# A nanobody against a DUF5615 protein

The target is a DUF5615 domain-containing protein, and the sequence shown may be just one domain of it. The nanobody's site is a short, largely hydrophobic loop and the helices around it.

Target sequence: MKFLVDENTGIKVSHFLSEQGYDSVSATEKFLGFTDKVILKKAEQEKRIVITNDKDFGDLIFYHGLNSRGVVLLRLVDESVQNKIKIIKILLEKHQDKIKGNFVVVSENNIRVRKL

Starting nanobody: EVQLVESGGGLVRAGGSLRLSCAASLRSSDLRVNGSGWFRQDPGKEREFVAAIQWIEDITSYPDSVKGRFTISKDNARNAVYLQMNNLKPEDTAVYYCAVSVYNPRSGTYRLYWGQGTQVTVSS

This is the structural model for those sequences.
């Protein structure tokens, strides 16, 4: 499973995924200066799941019709890097099968899945 | 494994121009610059995106606040990026930071490196 981690989610989250053996890139590091629309297009071209804190990716997919193989939207009260990593670990350990092909909204206590 | 040298800041009157420079020294000949950019920061505020250039395709990006006044360019031979700032306004006053994305083909990874910052002050 390949990931693209959006700027707002942070470089350290992408580095964590790489350390765990996933093919992960940071939008900040690889695609410096590109818009969210271009980032989403690049993620689909490279067959990557987008991890983001920015709900505007939902608008790009559901309102503007852009393609995606999966999005994880983090909606966290505690937006620390440590908490993002904790939540992502739980998601990947227990709900990985729900990610591909879906728009997944994750909070500290809840996971919501919408089919793409 | 990467050092950045920034220069070109200073004090200028409103309406004036400055050119910022940032040269990257890559420790290994295998490393490649992937992209470069400039950010700026006022004390107590978040760092603001100013300009970026993708090195393979020469695609540039600017926010509306500087579009038409600032131009980013690069020199592949020197691993350098430049920011030409024209028609400067007092609100452009900030510390400007160079950012360089470097690709390491041995690890297949990208890393972002930051300069130490250079002060730009625009007086009325």
């Amino acid at each position: 499973m390949k990931f693209l981690v959006d700027e707002n989610t942070g470089i350290k989250v992408s580095h964590f995924l790489s350390e765990q053996g996933y093919d992960s890139v940071s939008a900040t590091e690889k695609f410096l200066g590109f818009t969210d629309k271009v980032i989403l297009k690049k993620a689909e071209q490279e067959k990557r799941i987008v991890i983001t804190n920015d709900k505007d990716f939902g608008d790009l997919i559901f309102y503007h019709g852009l393609n995606s193989r999966g999005v994880v939207l983090l909606r966290l009260v505690d937006e620390s890097v440590q908490n993002k990593i904790k939540i992502i670990k739980i998601l990947l350990e227990k709900h990985q099968d729900k990610i591909k092909g879906n728009f997944v909204v994750v909070s500290e206590n809840n996971i919501r899945v919408r089919k793409l | 494994e990467v050092q950045l040298v920034e220069s070109g800041g200073g004090l200028v009157r409103a309406g004036g121009s400055l050119r910022l420079s940032c040269a990257a020294s890559l420790r290994s000949s295998d490393l490649r610059v992937n992209g470069s950019g400039w950010f700026r920061q006022d004390p107590g505020k978040e760092r603001e995106f100013v300009a970026a250039i993708q090195w393979i395709e020469d695609i540039t990006s600017y926010p509306d606040s500087v579009k038409g006044r600032f131009t980013i360019s690069k020199d592949n031979a020197r691993n350098a990026v430049y920011l030409q700032m024209n028609n400067l306004k007092p609100e452009d006053t900030a510390v400007y930071y160079c950012a360089v994305s470097v690709y390491n083909p041995r690890s297949g990874t990208y890393r972002l490196y930051w300069g130490q910052g250079t002060q730009v002050t625009v007086s009325s």

All structures and binding effects here are computed rather than measured, and they may be mistaken. Numbering runs sequentially along each chain and follows no antibody scheme.

In the starting model, the binder's framework and CDR2 cover target Leu32, Gly33 and Phe34. CDR1 reaches target Lys30, while CDR3 meets target His15, Glu29 and Lys30. Each mutant is made from the best binder so far, the incumbent, and compared with it. Residues belong to the binder unless marked as the target's.

## CDR1 and CDR3 near target Glu29

What do Gly35Ala, Ser101Thr and Leu112Pro do to affinity? Gly35 in CDR1 has no steady target contact, while in CDR3 Ser101 hydrogen-bonds to the backbone of target Glu29 and Leu112 bonds to that residue through its own backbone. The mutations lower predicted affinity sharply, leaving no reliable pose. Proline lacks a backbone NH and may disrupt the bond from position 112, but its effect is not isolated.

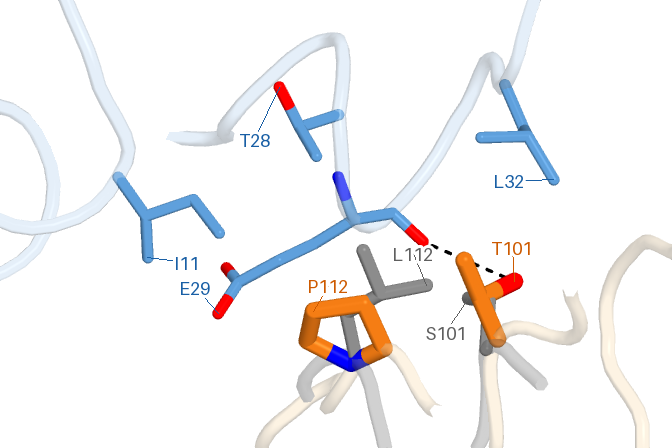
Leu112Pro and Ser101Thr near target Thr28, Glu29 and Leu32, with old side chains gray, new ones orange and target residues blue. The close-ups each come from a single predicted structure, whose polar contacts are dashed; some don't hold up in repeat predictions, and the text doesn't count them.

Suppose Gly35Pro, Gly37Tyr and Ser101Leu are introduced: what happens to binding? Gly35 has no regular partner, Gly37 in CDR1 grazes target Leu32, and Ser101 bonds to target Glu29. Binding is predicted to weaken greatly, and the binder's placement becomes uncertain. These small residues may occupy spaces too tight for their replacements.

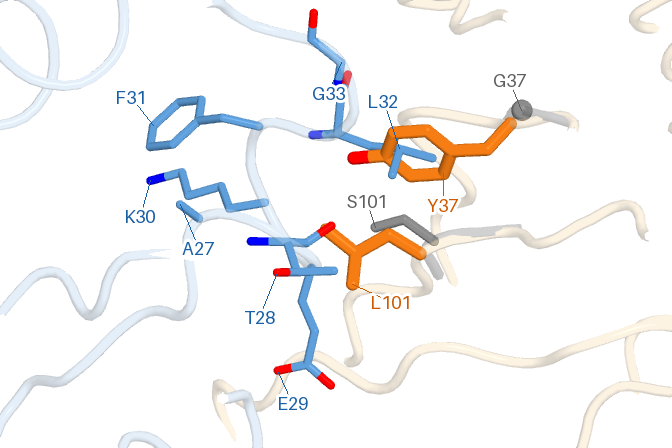
Gly37Tyr and Ser101Leu laid onto the incumbent's pose, beside target Glu29, Phe31 and Leu32.

## CDR2 beside target Gly33 and Phe34

Is there any binding penalty from Ser61Tyr with Arg111His? Ser61 in CDR2 hydrogen-bonds to the backbone of target Gly33, and Arg111 in CDR3 both bonds to and rests against target His15. Yes, a large penalty is predicted. Tyr61 lies against target Gly33 and Phe34, but Ile59 loses its contact with that phenylalanine, and His111 only brushes target Glu29. The bulky tyrosine may displace existing packing, though either mutation could contribute.

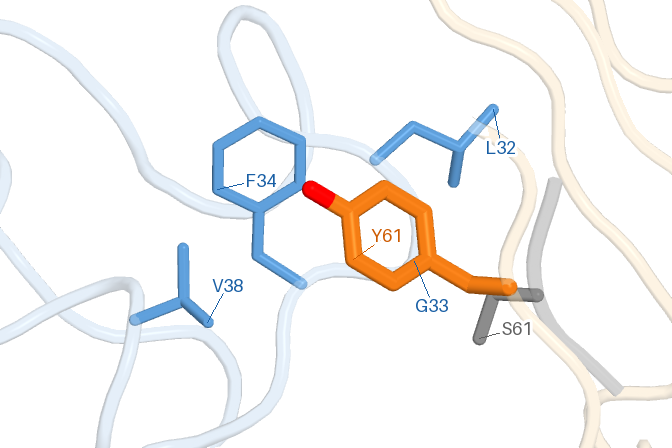
Ser61Tyr beside target Leu32, Gly33, Phe34 and Val38.

How do Ile59Leu and Arg111Lys affect affinity? Ile59 in CDR2 sits against target Phe34, and Arg111 engages target His15. Predicted affinity holds steady, so the incumbent stays. Leu59 still covers target Phe34, now joined by Ser61, while Lys111 leaves target His15 and skims target Glu29. Gln54 shifts its hydrogen bond from the backbone of target Leu32 to that of target Lys30. Both mutations preserve side-chain character, which probably makes them tolerable.

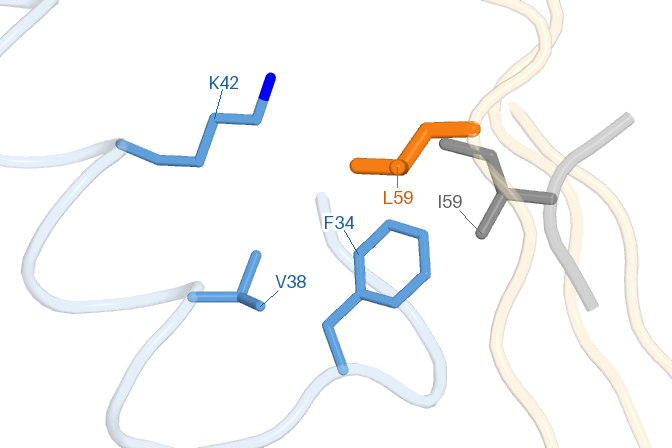
Ile59Leu with target Phe34, Val38 and Lys42.

If Gln54Met is introduced, what becomes of binding? In CDR2, Gln54 hydrogen-bonds to the backbone of target Leu32 and leans on target Phe34. Little change is predicted, and the mutant is set aside. Met54 nestles against target Phe31 and Phe34, Ala52 and Ser61 also reach the latter, and Tyr110 gains target Val25. The added packing seems to offset the lost bond.

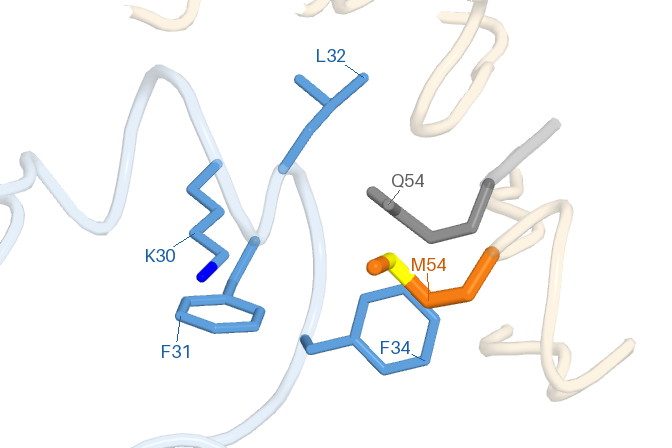
Gln54Met among target Lys30, Phe31, Leu32 and Phe34.

Does Ser61Leu cost any binding? The serine bonds to the backbone of target Gly33. Yes, predicted binding weakens. Leu61 hardly reaches that glycine, and Arg111 loses its hydrogen bond to target His15. A larger side chain so near the target backbone may nudge the binder out of position.

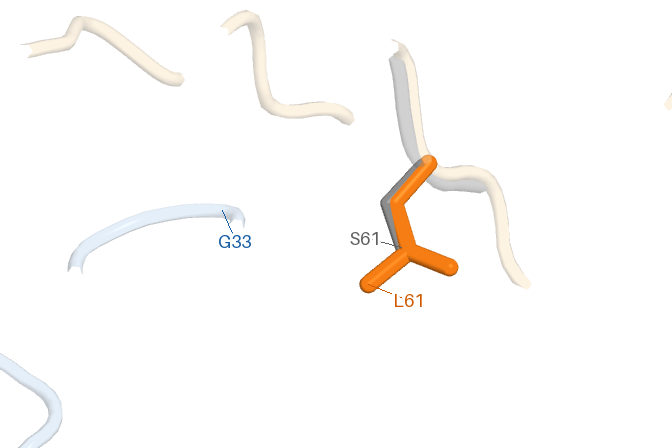
Ser61Leu near target Gly33, with the old binder laid onto the new pose.

## CDR3 and the target helices

What does Leu112Lys do to affinity? Leu112 hydrogen-bonds through its backbone to target Glu29. Predicted affinity falls steeply, and no dependable pose emerges. Lysine could offer the same backbone bond, so the side chain probably matters, perhaps because it sits where a charge is costly to bury.

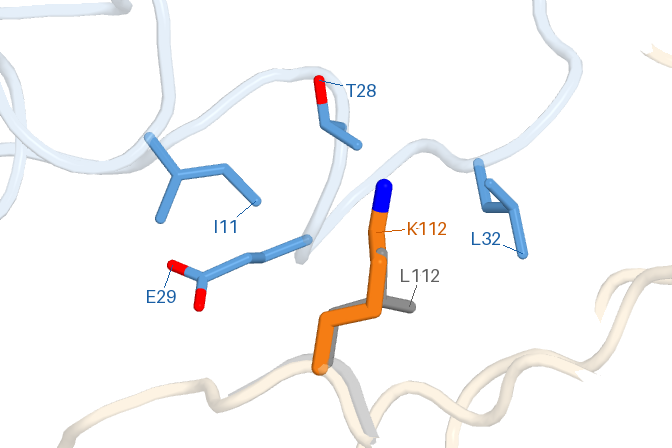
Leu112Lys laid onto the incumbent's pose, with target Ile11, Thr28, Glu29 and Leu32.

Suppose the binder takes Gly37Val, Tyr110Lys and Arg111Val: how does it fare? Gly37 lightly touches target Leu32, Tyr110 in CDR3 lies across target Glu29 and Lys30, and Arg111 meets target His15. Modelled binding is far weaker, with no settled arrangement of the complex. Losing the broad aromatic surface or crowding position 37 could be responsible, as could losing the arginine.

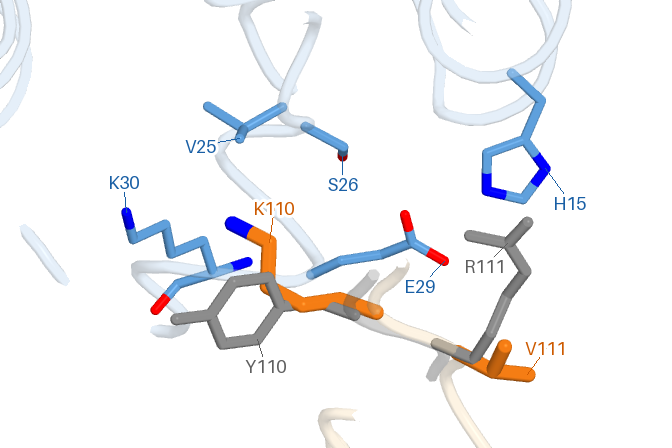
Tyr110Lys and Arg111Val laid onto the incumbent's pose, near target His15, Val25, Glu29 and Lys30.

Any penalty from Leu112Asn, which replaces the leucine whose backbone bonds to target Glu29? Yes, a heavy one is predicted, and the binder cannot be placed with confidence. Asparagine is neutral and close to leucine in size, which suggests that this position needs hydrophobic character.

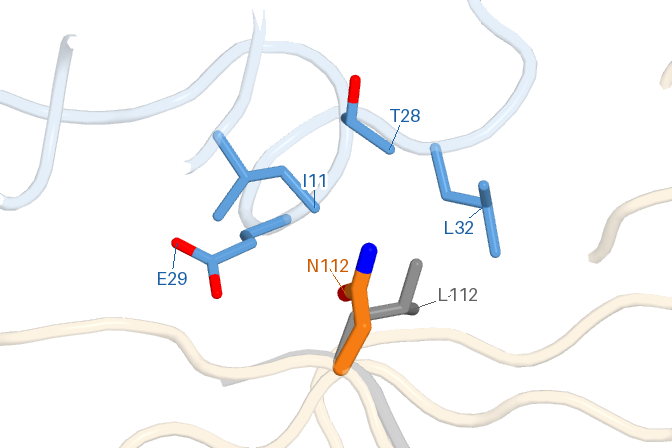
Leu112Asn laid onto the incumbent's pose, beside target Ile11, Thr28, Glu29 and Leu32.

What does Arg111His alone do to affinity? The arginine rests on target His15 and hydrogen-bonds to it. The mutation lowers predicted affinity. His111 finds no lasting partner, and Gln54 loses its bond to target Leu32. Since lysine is tolerated here alongside Ile59Leu, a long, positive side chain may suit the neighborhood of target Glu29 better than a shorter, mostly neutral ring.

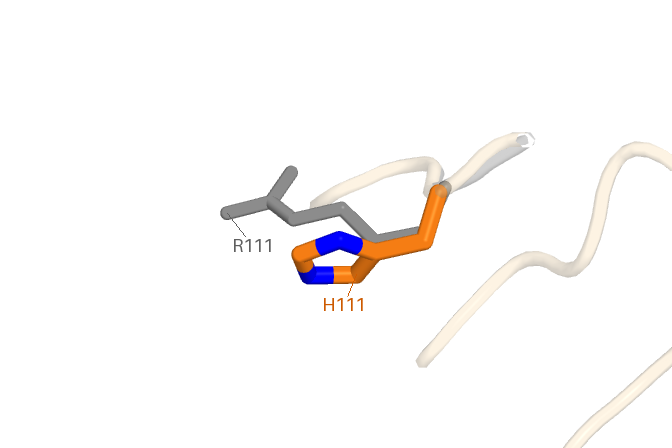
Arg111His with the old binder laid onto the new pose and no target residue close enough to draw.

## The faces on either side of target Leu32

Suppose Gln54Met and Ile59Leu come together: what happens to binding? Both original residues touch target Phe34, and Gln54 also bonds to the backbone of target Leu32. Binding is predicted to improve, and this mutant becomes the incumbent.

Met54 spans target Phe31 and Phe34, with Leu59, Ala52 and Ser61 also against the latter. Tyr110 gains target Val25, while Arg111 loses its hydrogen bond to target His15. Nonpolar side chains plausibly suit this aromatic patch. However, Gln54Met alone makes similar contacts without a predicted gain, so the contacts do not explain why the pair does better.

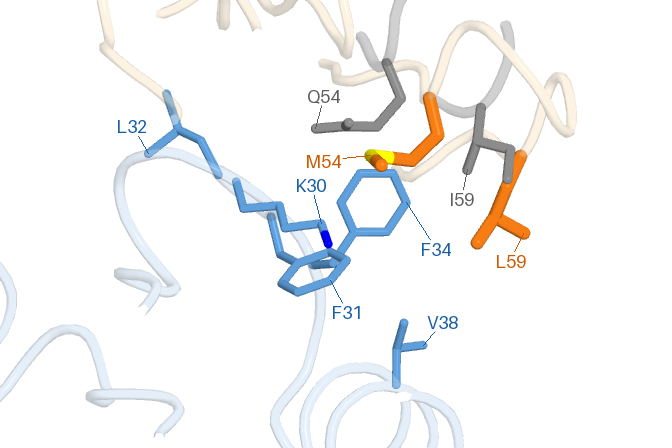
Gln54Met and Ile59Leu with target Phe31, Leu32, Phe34 and Val38.

Is there a cost to Ser61Thr, Tyr110His and Leu112Phe? In the new incumbent, Ser61 bonds to target Gly33 and touches target Phe34. Tyr110 covers target Val25, Glu29 and Lys30, hydrogen-bonding to the last, and Leu112 fits against target Glu29 and Leu32. Yes, the predicted cost is large, and no trustworthy pose remains. Phenylalanine is hydrophobic but may be too bulky here, although the other mutations could share the blame.

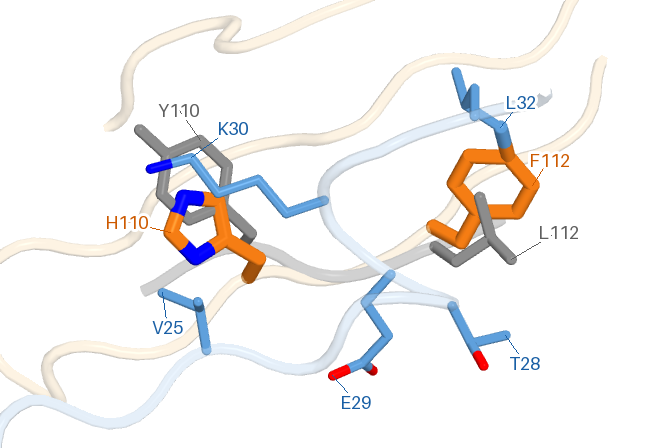
Tyr110His and Leu112Phe near target Val25, Glu29, Lys30 and Leu32.

What do Ala52Ser, Ile53Val and Leu112His do to affinity? In CDR2, Ala52 sits on target Phe34 and Ile53 just grazes it, while Leu112 contacts target Glu29 and Leu32. Computed affinity drops sharply, and the binding geometry is unresolved. Added polarity at positions 52 and 112 is a plausible cause, though neither mutation is tested alone.

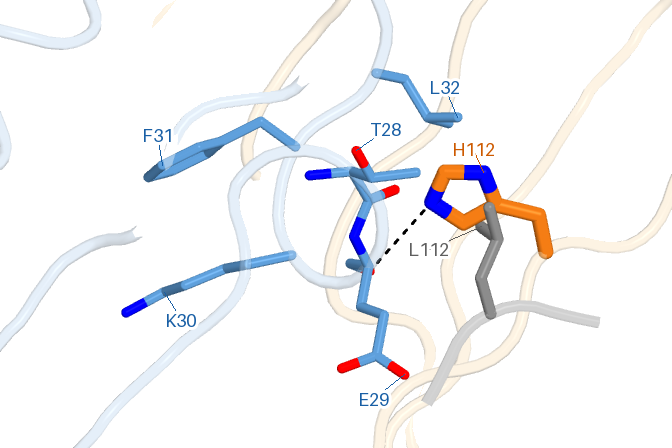
Leu112His beside target Thr28, Glu29 and Leu32.

If Met54Arg and Leu59Ile are introduced, how does binding respond? Met54 touches target Phe31 and Phe34, and Leu59 shares the latter. Little change is predicted, so the incumbent stays. Arg54 hydrogen-bonds to the backbones of target Lys30 and Leu32 and lies along target Gly33 and Phe34, while Ile59 keeps the phenylalanine contact. Among other shifts, framework Phe49 leaves target Gly33 and Glu57 loses a salt bridge to target Lys42. Gains and losses appear to cancel.

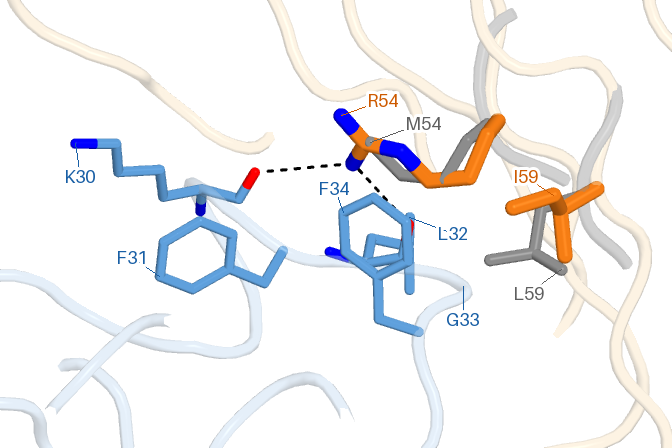
Met54Arg and Leu59Ile near target Lys30, Leu32 and Phe34, with the old binder laid onto the new pose.

Any binding penalty from Thr60Arg with Leu112Phe? Thr60 in CDR2 only skims target Phe34, whereas Leu112 presses against target Glu29 and Leu32. Yes, a severe one is predicted, without a credible pose. Both mutants carrying Phe112 fare this way, which strengthens the suspicion that the ring does not fit, though Arg60 may also hurt.

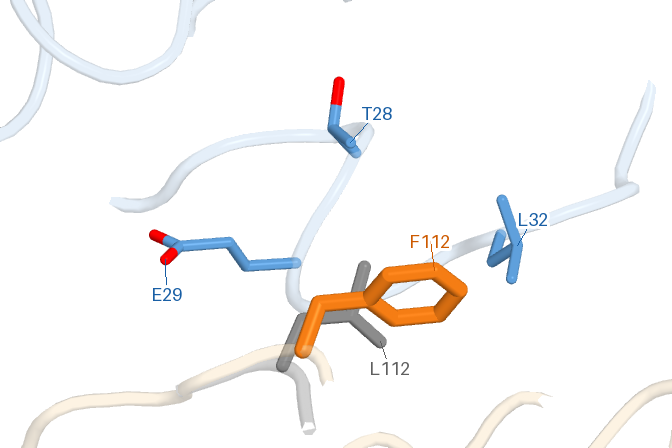
Leu112Phe with target Thr28, Glu29 and Leu32.

## The binder loops around target Lys30 and Leu32

What does Asn34Gly do to affinity? Asn34 in CDR1 hydrogen-bonds to the backbone of target Lys30. Predicted affinity declines. Gly34 makes no steady contact, and a new contact between Met54 and target Lys42 does not compensate. The missing bond is the likely cause, possibly along with a more flexible loop.

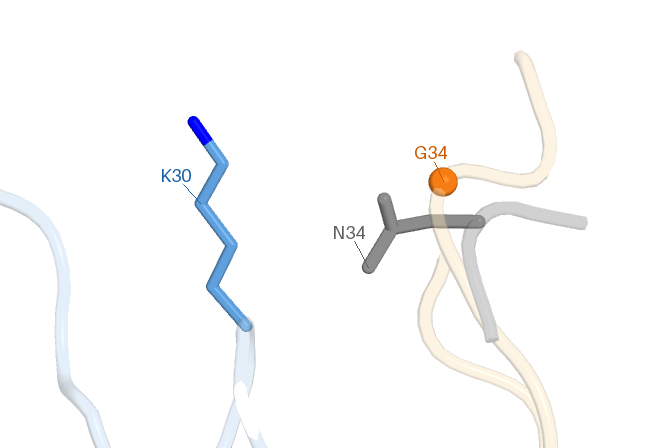
Asn34Gly beside target Lys30.

Suppose Gly35Ala is introduced alone, where the glycine has no consistent target contact: what happens? Predicted binding improves, and the mutation joins the incumbent. Ala35 and Ala52 now meet target Leu32, although framework Phe39 loses that contact and Ser61 loses its bond to target Gly33. The added methyl may fill a small gap or steady the loop. The first mutant's poor result therefore probably stems from its other mutations.

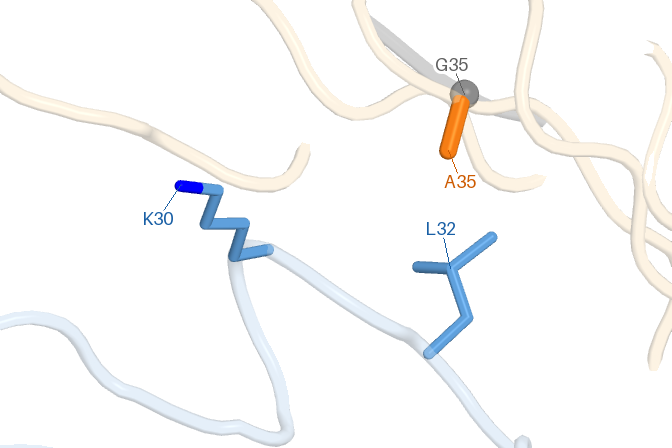
Gly35Ala with target Lys30 and Leu32.

Do Ser36Ala, Ser61Gly and Val102Leu carry a penalty? Ser36 in CDR1 brushes target Leu32, Ser61 rests on target Phe34, and Val102 in CDR3 has no stable partner. No, the prediction is a bonus, and all three are carried forward. Ala36 still brushes target Leu32, Gly61 only grazes target Phe34, and Leu102 makes no steady contact, while Phe39 regains target Leu32. The mutated residues' contacts do not explain the gain, which may reflect better seating of the loops.

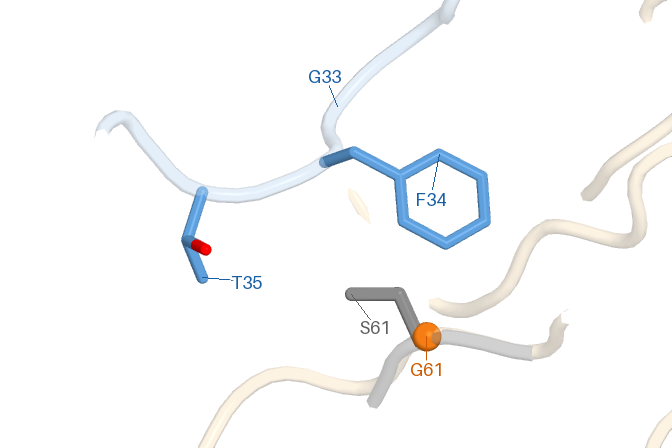
Ser61Gly near target Gly33, Phe34 and Thr35.

What do Leu59His and Tyr110Arg do to affinity? Leu59 lies against target Phe34, while Tyr110 covers target Val25, Glu29 and Lys30 and bonds to that lysine. Predicted affinity plunges, with no convincing pose, and the incumbent stays. More polar side chains probably spoil the packing at one or both positions.

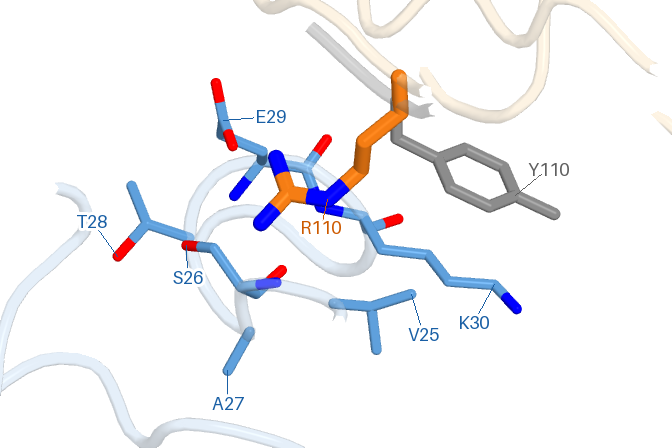
Tyr110Arg laid onto the incumbent's pose, beside target Val25, Glu29 and Lys30.

## The whole interface

The best design carries Gly35Ala, Ser36Ala, Gln54Met, Ile59Leu, Ser61Gly and Val102Leu. It is predicted to bind far better than the starting nanobody, and its interface is modelled with confidence.

Final sequence: EVQLVESGGGLVRAGGSLRLSCAASLRSSDLRVNAAGWFRQDPGKEREFVAAIMWIEDLTGYPDSVKGRFTISKDNARNAVYLQMNNLKPEDTAVYYCAVSLYNPRSGTYRLYWGQGTQVTVSS

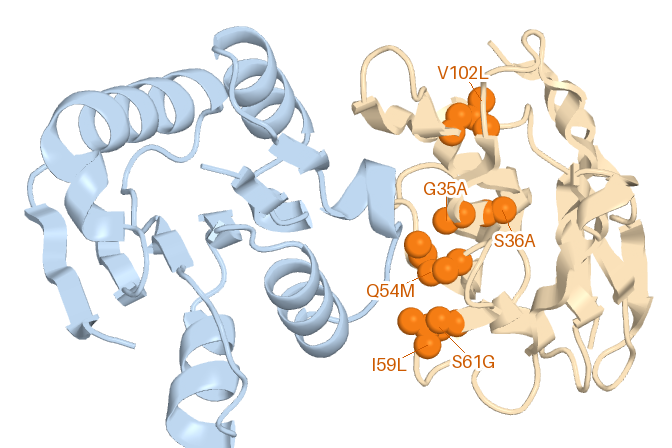
The final complex, with the target pale blue, the binder pale orange and side chains that differ from the start as orange spheres.

The predictions favor a close, nonpolar fit around the target stretch from Phe31 to Phe34, supplied by Phe39, Phe49, Ala52, Met54 and Leu59. The last two help as a pair, although arginine and isoleucine in their places do about as well. Small residues suit the nearby positions: alanine at 35 helps by itself, while Ala36 and Gly61 are supported only in a group with Leu102.

In CDR3, the predictions favor keeping leucine at 112 against target Thr28, Glu29 and Leu32, and a long, positive side chain at 111, where arginine ends up touching target His15 and forming a salt bridge with target Glu29. Tyr110 also appears worth keeping, though it is only ever replaced in combination. Polar contacts complete the interface: Asn34 and Ser101 bond to the backbones of target Lys30 and Glu29, respectively, and Glu57 pairs with target Lys42.

The clearest predicted liabilities are lysine or asparagine at 112, leucine at 61, histidine at 111 and glycine at 34. Combined mutants also argue, less firmly, against rings at 112 and larger side chains at 37 and 101.